# Antibody substitutions against a glutaredoxin domain

An aspartate on a short loop between two strands is the most distinctive residue of this site on a glutaredoxin domain-containing protein from Bacillota. The binder is an antibody Fv, numbered sequentially along each chain. Its residues are marked heavy or light, and all others belong to the target. Structures and outcomes alike are computed, so experiments could tell a different story.

Target sequence: MEKLIVFGSDKCPDCPPALEELDRKNISYEFVNITDSIPNLKRFLIIRDSNTKFEKIKNNGSVGIPCFYKDGDVFFNIEEIL

Starting design: VH: QVQLQQSGAELVKPGASVKLSCKASGYTFTSSDAYWVKQRPGQGLEWIGEIDPDDGGTNFNEKFKSKATLTVDKSSSTAYMQLSSLTSEDSAVYYCTRRGIFLYWGQGTLVTVSA VL: DIQMTQSPASLSVSVGETVTITCRASENIFFMLAWYQQKQGKSPQLLVYASSNLADGVPSRFSGSGSGTQYSLKINSLQSEDFGSYYCQHYFGGSRTFGGGTKLEIK

Predicted structure:
């Protein structure tokens, strides 16, 4: 099964609380900090620019993080994966 | 144990509509999008579309956009697909699946469109 | 839409042989490629996801590979229970297009 991937940034105020909740629930995940490197940003953009769930987010000028990716599904609310 | 239980076989007349159901159990219903797949007898698989059970948002294969309507009922953990204006081309087995990599499959529902 | 071209359409092979089934995507799908097995009268079952990851419970004689636009499923030492149909599928770009399928017949 594909591991939970969290795309986010240490500069995003919503990201630390999300990671703390995952840790509290003992949920295993990979954190990809998209502001840490170009390769990390490219991993995110492949998902963001190819997934229709991001259409409203992009139209509002938002980045779309934190973003939760698991088993080919994209989520924006941590409650959906708990 | 994850289970997707689909509704029973349908025999319908051309021009009618049919509503298929897919009841999920063994996991949190909102933790996965619901997907639908068509397979005509002796043919390959076609993705129809998907629905996000959290907000009802849908995404369709353009071929099916005017044919299929997708809904969910969170209280019963059930996804629905309505097929409209049925023709003989709609005679097929219809599967529901969960996870974006189609990890879980229902048993399929046979729809037969016959005059 | 991303087109998936799967080959061969059918194969007739003996138990113990090695088979390779290929899929070509019309554009880069970034490893977002799955393989399914469907035995007659049954629902499809996931074999491989993300190009090369075996789904739980899938025998190690199955393997997936590929990148970019070219992907393959390999079955080493074919067993009698492996006959049936095989489908590739991409899940990139807001759609989930299947290849045309490969019917694998024993003998």
């Amino acid at each position: 099964m594909e591991k939970l991937i969290v795309f986010g940034s240490d500069k995003c105020p919503d990201c630390p609380p999300a990671l703390e909740e995952l840790d509290r629930k003992n949920i295993s995940y990979e954190f990809v900090n998209i502001t840490d490197s170009i390769p990390n940003l490219k991993r995110f953009l492949i998902i963001r620019d190819s997934n229709t769930k991001f259409e409203k987010i992009k139209n509002n000028g938002s980045v779309g993080i934190p973003c939760f990716y698991k088993d080919g599904d994209v989520f924006f609310n941590i409650e959906e994966i708990l | 144990q994850v289970q997707l239980q689909q509704s029973g076989a349908e025999l319908v007349k051309p021009g009618a509509s049919v509503k298929l159901s897919c009841k999920a159990s063994g996991y949190t219903f909102t933790s996965s999008d619901a997907y639908w797949v068509k397979q005509r007898p002796g043919q390959g698989l076609e993705w129809i579309g998907e629905i996000d059970p959290d907000d009802g948002g849908t995404n369709f294969n353009e071929k099916f956009k005017s044919k299929a309507t997708l809904t969910v009922d969170k209280s019963s953990s059930t996804a629905y697909m309505q097929l409209s204006s049925l023709t003989s081309e709609d005679s097929a087995v219809y599967y529901c699946t969960r996870r974006g990599i189609f990890l879980y499959w229902g048993q399929g529902t046979l729809v037969t469109v016959s005059a | 839409d991303i087109q998936m071209t799967q080959s061969p359409a059918s194969l007739s092979v003996s138990v113990g042989e090695t088979v390779t089934i290929t899929c070509r995507a019309s554009e880069n799908i970034f490893f977002m490629l799955a393989w399914y097995q469907q035995k007659q009268g049954k629902s499809p079952q996931l074999l491989v996801y993300a190009s090369s990851n075996l789904a739980d419970g899938v025998p190690s004689r199955f393997s997936g590979s590929g990148s970019g636009t070219q992907y393959s499923l390999k079955i080493n030492s074919l067993q009698s229970e492996d006959f049936g149909s095989y489908y590739c599928q991409h899940y990139f770009g807001g759609s989930r297009t299947f290849g045309g399928g490969t019917k694998l017949e024993i003998k």

In the starting model, that aspartate, D71, meets heavy R99, G100 and I101, while nearby D73 hydrogen-bonds to heavy Y35 and G100. Heavy D33 and D52 form salt bridges with K53. Light F30 and F92 cover helical I46, and heavy L103 and light Y49 lie against M1. This design is the first running best.

## Light D56Y and G93A

Our calculations indicate that light D56Y with G93A strongly disfavors complex formation. Originally, light D56 only grazes M1 and light G93 grazes S50. The variant has no reliable pose, so these faint contacts explain little, though glycine may permit a loop shape that alanine strains.

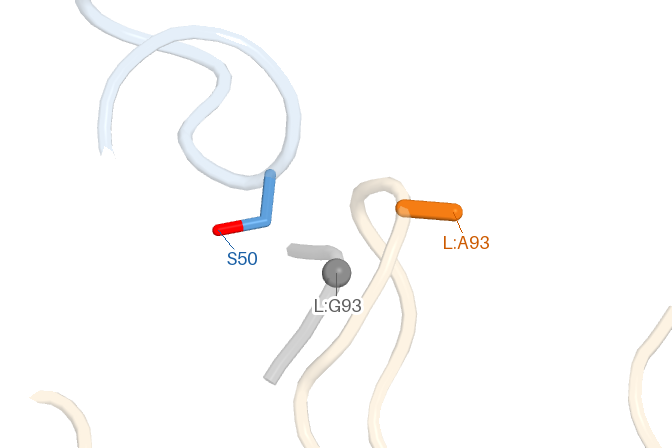
Light G93A beside target S50, with the old side chain in gray, the new one in orange and target residues in blue. Here and below, any dashes link polar atoms that lie close in one sampled model; some don't hold up in repeat predictions, and the text doesn't count them.

## Heavy D52Y and G100H

The heavy D52Y, G100H variant is predicted to bind far more weakly than the running best, and it cannot be placed with confidence. Tyrosine gives up the salt bridge from heavy D52 to K53. Heavy G100 lies close enough to hydrogen-bond to D71 and D73 through its backbone, so a histidine ring may not fit.

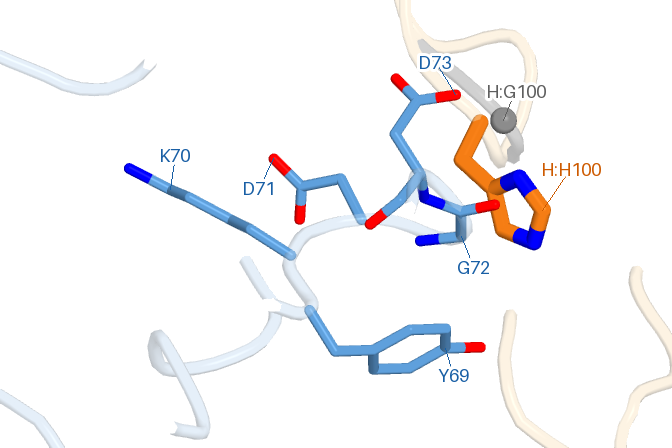
Heavy G100H, overlaid on the earlier pose, near target D71, G72 and D73.

## Heavy N59Y and R99L, light F30M

Heavy N59Y and R99L with light F30M appear to impair predicted binding severely. Together they enlarge a residue that skims T52, remove the salt bridge to D71 and take an aromatic ring off I46. No dependable pose emerges, and the cost cannot be assigned to one substitution.

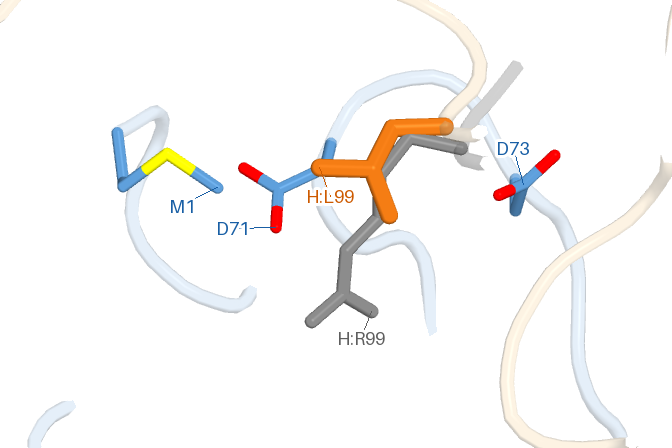
Heavy R99L with target M1, D71 and D73.

## Heavy Y35R and light F30L

In the calculations, heavy Y35R with light F30L strongly disfavors the complex, leaving its geometry uncertain. Heavy Y35 hydrogen-bonds to D73, and light F30 rests on I46. Arginine might seem a natural partner for aspartate, but it could be too long and flexible here, and leucine may cover I46 less well.

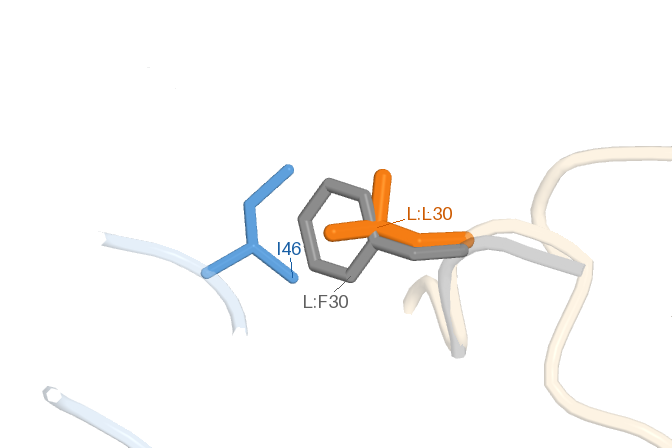
Light F30L, overlaid on the earlier pose, beside target I46.

## Heavy L103I and light Y91W

The heavy L103I, light Y91W variant is modelled as neither stronger nor weaker, so the running best stands. Isoleucine keeps the contact with M1 and adds D71. Light Y91 only brushes Y69, and tryptophan touches Y69, S50 and G72 just as lightly. Heavy S32 gains a hydrogen bond to D73 and light M32 meets S50, without evident benefit.

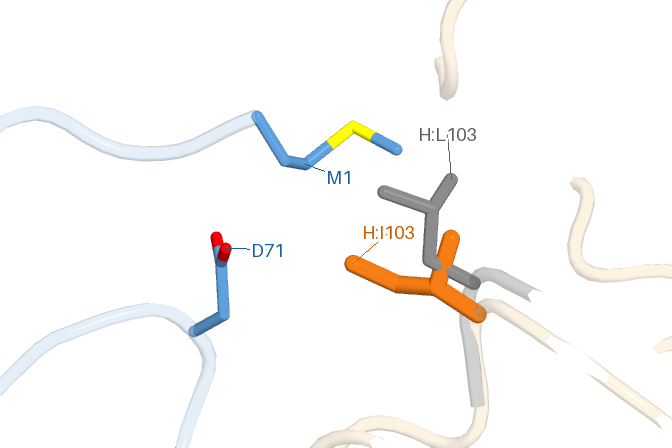
Heavy L103I with target M1 and D71.

## Heavy G100A and light F92L

Heavy G100A with light F92L appears to weaken predicted binding greatly, and no trustworthy pose remains. Even a methyl group may disturb the backbone bonds from heavy G100 to D71 and D73. Losing the light F92 ring from I46 and S50 could also be responsible.

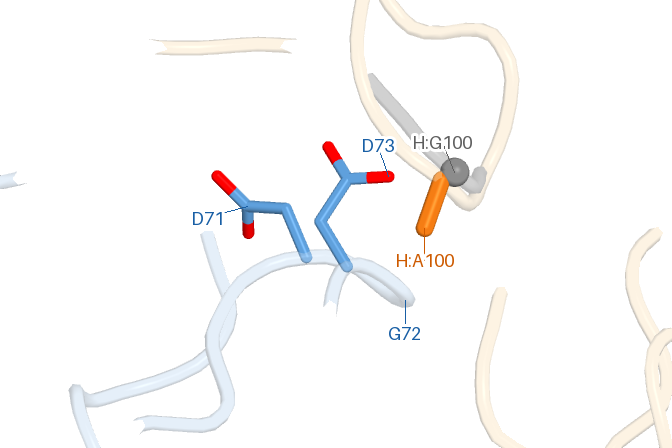
Heavy G100A, overlaid on the earlier pose, with target D71, G72 and D73.

## Heavy D54S and light F92Y

Our calculations indicate that heavy D54S with light F92Y favors complex formation, and the variant becomes the running best. Heavy D54 sat against the like-charged E80, whereas serine keeps the contact and forms a hydrogen bond. Relief of repulsion is a plausible cause, though the pair is not separated. Light Y92 stays on S50 but eases off I46, and heavy D33 gains a backbone hydrogen bond to D73.

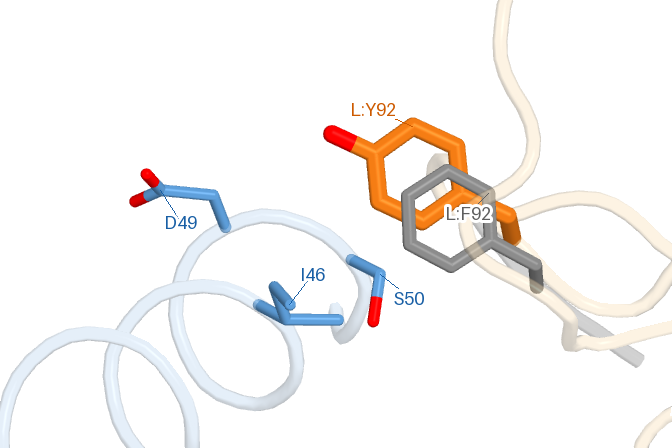
Light F92Y beside target I46, D49 and S50.

## Heavy D52Y and G57D

Built from the new running best, the heavy D52Y, G57D variant is the stronger predicted binder and takes its place. Tyrosine trades the K53 salt bridge for a hydrogen bond to T52, still lies against K53, and removes another negative charge near E80. Heavy D57 just reaches K56, where glycine had no steady contact. Light M32 gains I46, while light Y92 leaves S50 and light R96 loses its bond to the G72 backbone.

The earlier setback with heavy D52Y therefore probably owes more to G100H, although the background also differs.

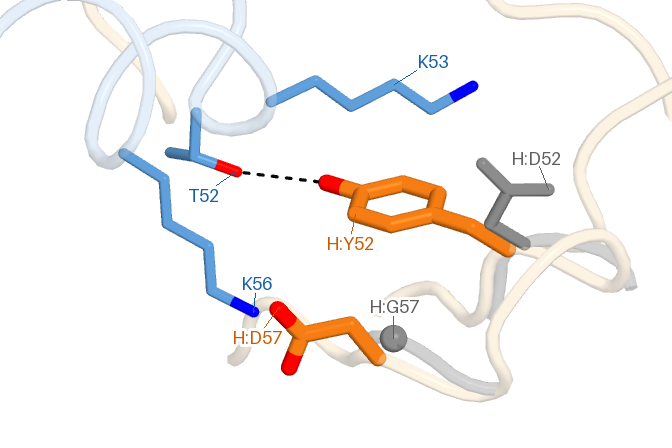
Heavy D52Y and G57D with target T52, K53 and K56.

## Heavy R99G and light G94P

Heavy R99G with light G94P appears to have no real effect on predicted binding and is not kept. Glycine gives up the D71 salt bridge and only skims D71 and D73, while proline remains as marginal at S50 and T52 as light G94 was. Light D56 bonds to the M1 backbone and light Y92 regains S50, but light M32 leaves I46 and S50. The salt bridge seems dispensable, unless these shifts compensate.

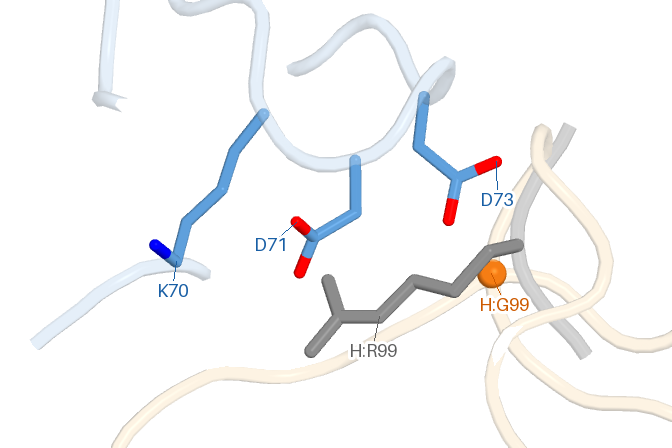
Heavy R99G near target K70, D71 and D73.

## Heavy L103A and light F30I

The calculations show heavy L103A with light F30I disfavoring the complex. The smaller side chains still meet M1 and I46, respectively, and new contacts form, including heavy S31 with E80 and light L46 with M1. The contacts do not explain the decline, though less buried nonpolar surface might.

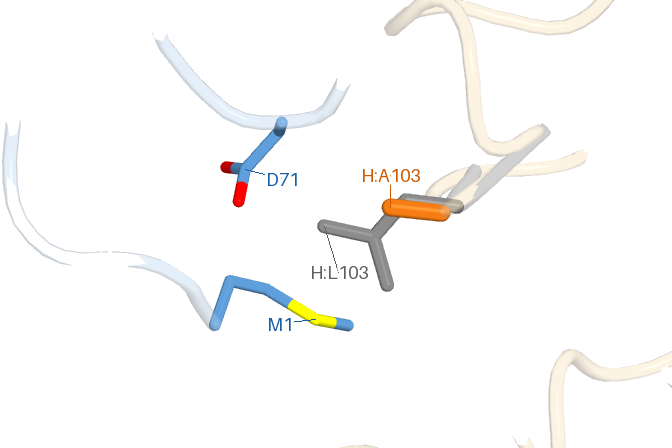
Heavy L103A with target M1 and D71.

## Heavy I101Y and L103S, light F30G

The variant carrying heavy I101Y and L103S with light F30G is by far the weaker predicted binder. Tyrosine lies against D71 and G72 and hydrogen-bonds to D71, but the backbone-to-backbone bond of heavy I101 is gone. Serine lets go of M1, glycine scarcely reaches I46, and heavy N59 leaves T52. Stripping those hydrophobic contacts may outweigh the gains, which include a salt bridge from heavy R98 to E2.

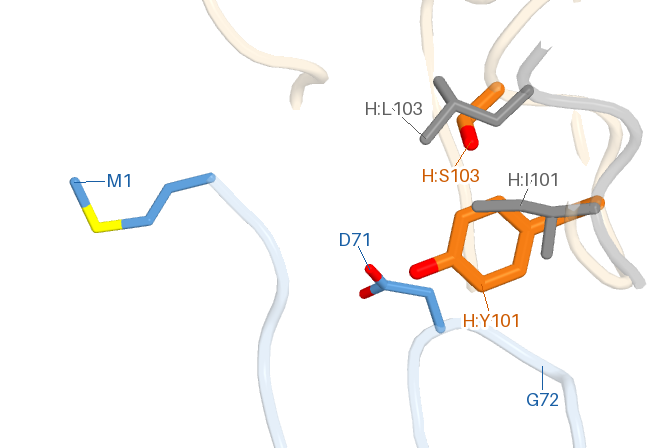
Heavy I101Y and L103S with target M1, D71 and G72.

## Light D56W, G93N and G94T

Light D56W, G93N and G94T appear to impair modelled binding sharply, with no credible pose. In the running best, light D56 lies against M1 and both glycines skirt D49 and S50. Side chains there may crowd the helix, or tryptophan may clash near M1.

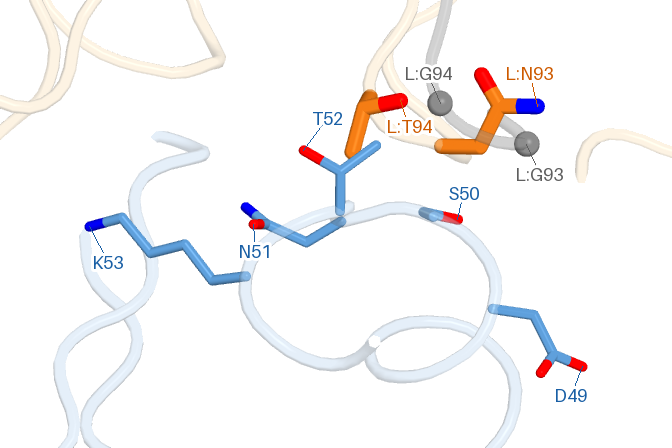
Light G94T and G93N, overlaid on the earlier pose, along target D49 to K53.

## Heavy I101T and L103F

Our calculations indicate that heavy I101T with L103F strongly disfavors complex formation. Threonine keeps the backbone bond to D71 and swaps isoleucine's packing for another hydrogen bond, while phenylalanine stays on M1. The contacts hardly account for so large a drop, but polar bonding may be a poor replacement for bulk against D71.

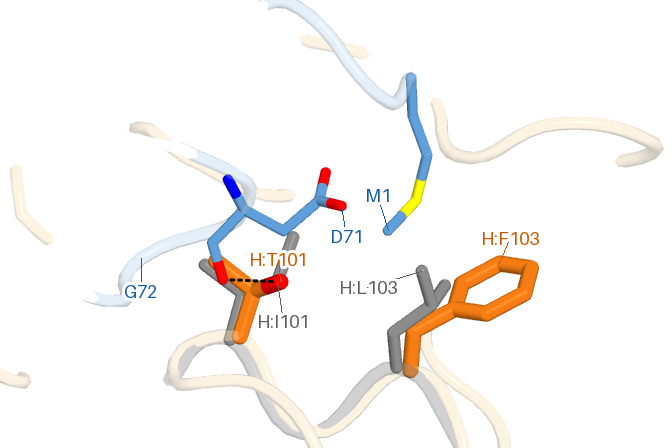
Heavy I101T and L103F with target M1, D71 and G72.

## Heavy R99G and I101Y, light Y91D

The variant with heavy R99G and I101Y and light Y91D is the stronger predicted binder and becomes the running best. Where isoleucine packed only against D71, heavy Y101 spans M1, Y69, D71 and G72, hydrogen-bonds to Y69 and preserves the backbone bond to D71. Heavy L103 also reaches D71. Heavy G99 forgoes the salt bridge, and light D91 grazes S50 but no longer Y69.

Shrinking heavy R99 and light Y91 may make room for the new ring. Since R99G and I101Y each appeared earlier without a gain, the credit belongs to the combination.

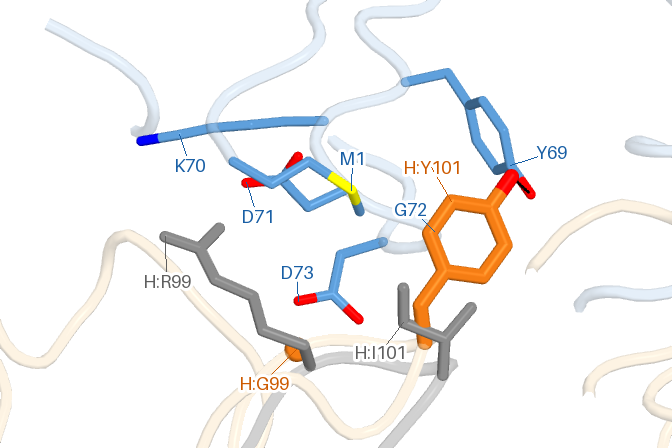
Heavy I101Y and R99G with target M1 and Y69 to D73.

## Heavy Y52S and G99V

Heavy Y52S with G99V appears to undermine predicted binding badly, and the pose becomes unreliable. Serine is probably too short to reproduce tyrosine's contacts with T52 and K53. Branched valine may also crowd the loop where glycine passes D71 and D73.

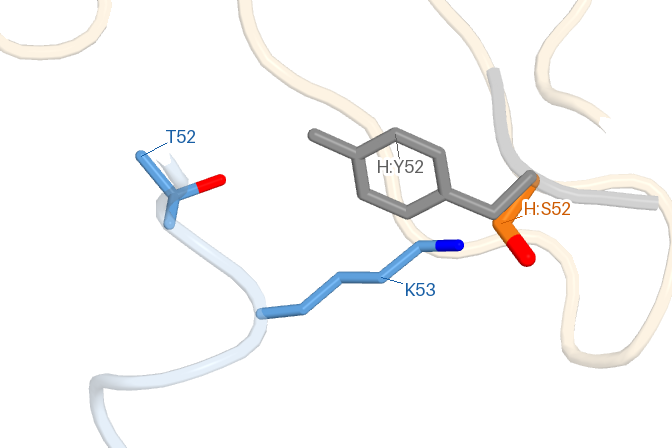
Heavy Y52S, overlaid on the earlier pose, beside target T52 and K53.

## Heavy Y104F, light Y92V and G93L

In the calculations, heavy Y104F with light Y92V and G93L strongly disfavors the complex, which has no well-defined pose. Heavy Y104 only brushes M1, so the light substitutions are likelier causes. They remove a ring from I46 and add bulk where the light G93 backbone now bonds to S50.

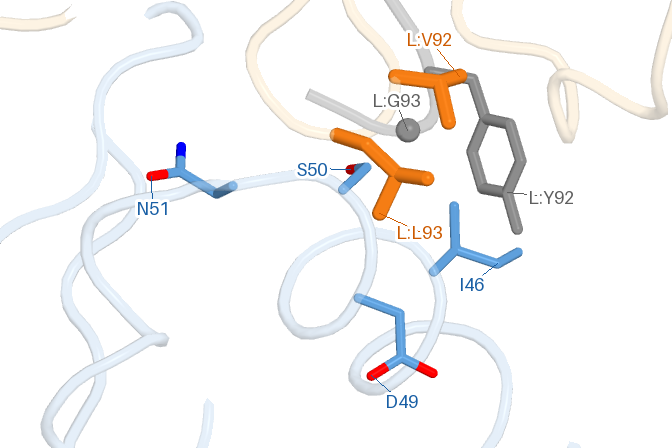
Light G93L and Y92V near target I46, D49, S50 and N51.

## Heavy Y101D and light Y92G

The heavy Y101D, light Y92G variant is expected to bind far more weakly and yields no convincing pose. It removes the ring spanning M1, Y69, D71 and G72, along with another on I46. The new aspartate may also repel D71.

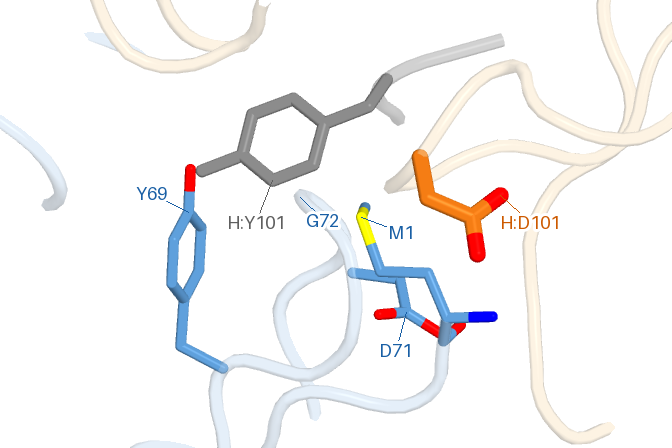
Heavy Y101D, overlaid on the earlier pose, with target M1, Y69, D71 and G72.

## The resulting design

The best design overall carries heavy D52Y, D54S, G57D, R99G and I101Y, with light Y91D and F92Y. Its interface is modelled with confidence, and it is predicted to bind far better than the start.

Final design: VH: QVQLQQSGAELVKPGASVKLSCKASGYTFTSSDAYWVKQRPGQGLEWIGEIYPSDGDTNFNEKFKSKATLTVDKSSSTAYMQLSSLTSEDSAVYYCTRGGYFLYWGQGTLVTVSA VL: DIQMTQSPASLSVSVGETVTITCRASENIFFMLAWYQQKQGKSPQLLVYASSNLADGVPSRFSGSGSGTQYSLKINSLQSEDFGSYYCQHDYGGSRTFGGGTKLEIK

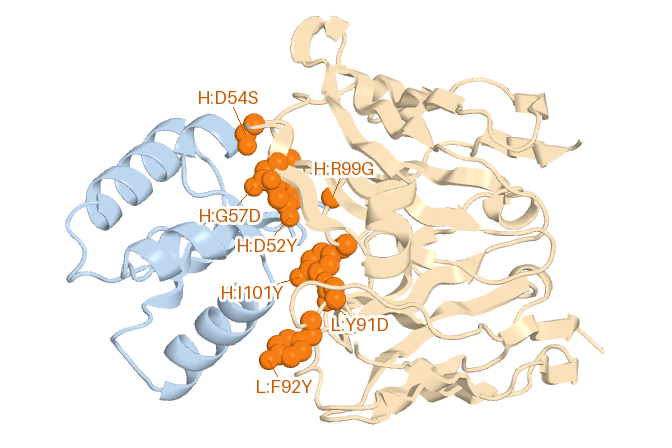
The whole final complex, with the target in pale blue, the binder in pale orange and side chains that differ from the start as orange spheres.

## What this target wants

At the D71 loop, the predictions favor backbone hydrogen bonds from heavy G100 and Y101, with heavy Y35 bonding to D73. The heavy Y101 ring does well alongside small residues at heavy 99 and light 91, and a salt bridge to D71 seems optional.

Around T52, K53 and E80, they favor tyrosine at heavy 52 and a neutral hydrogen-bond donor at heavy 54, with heavy D33 still paired to K53. They also favor aromatic cover for I46 from light 30 and 92, and leucine or isoleucine at heavy 103 against M1.

The predictions argue against placing acids beside E80, shrinking the side chains on I46 and M1, or replacing the glycines at heavy 100 and light 93. Every variant combines substitutions, so these preferences for individual positions remain inferences.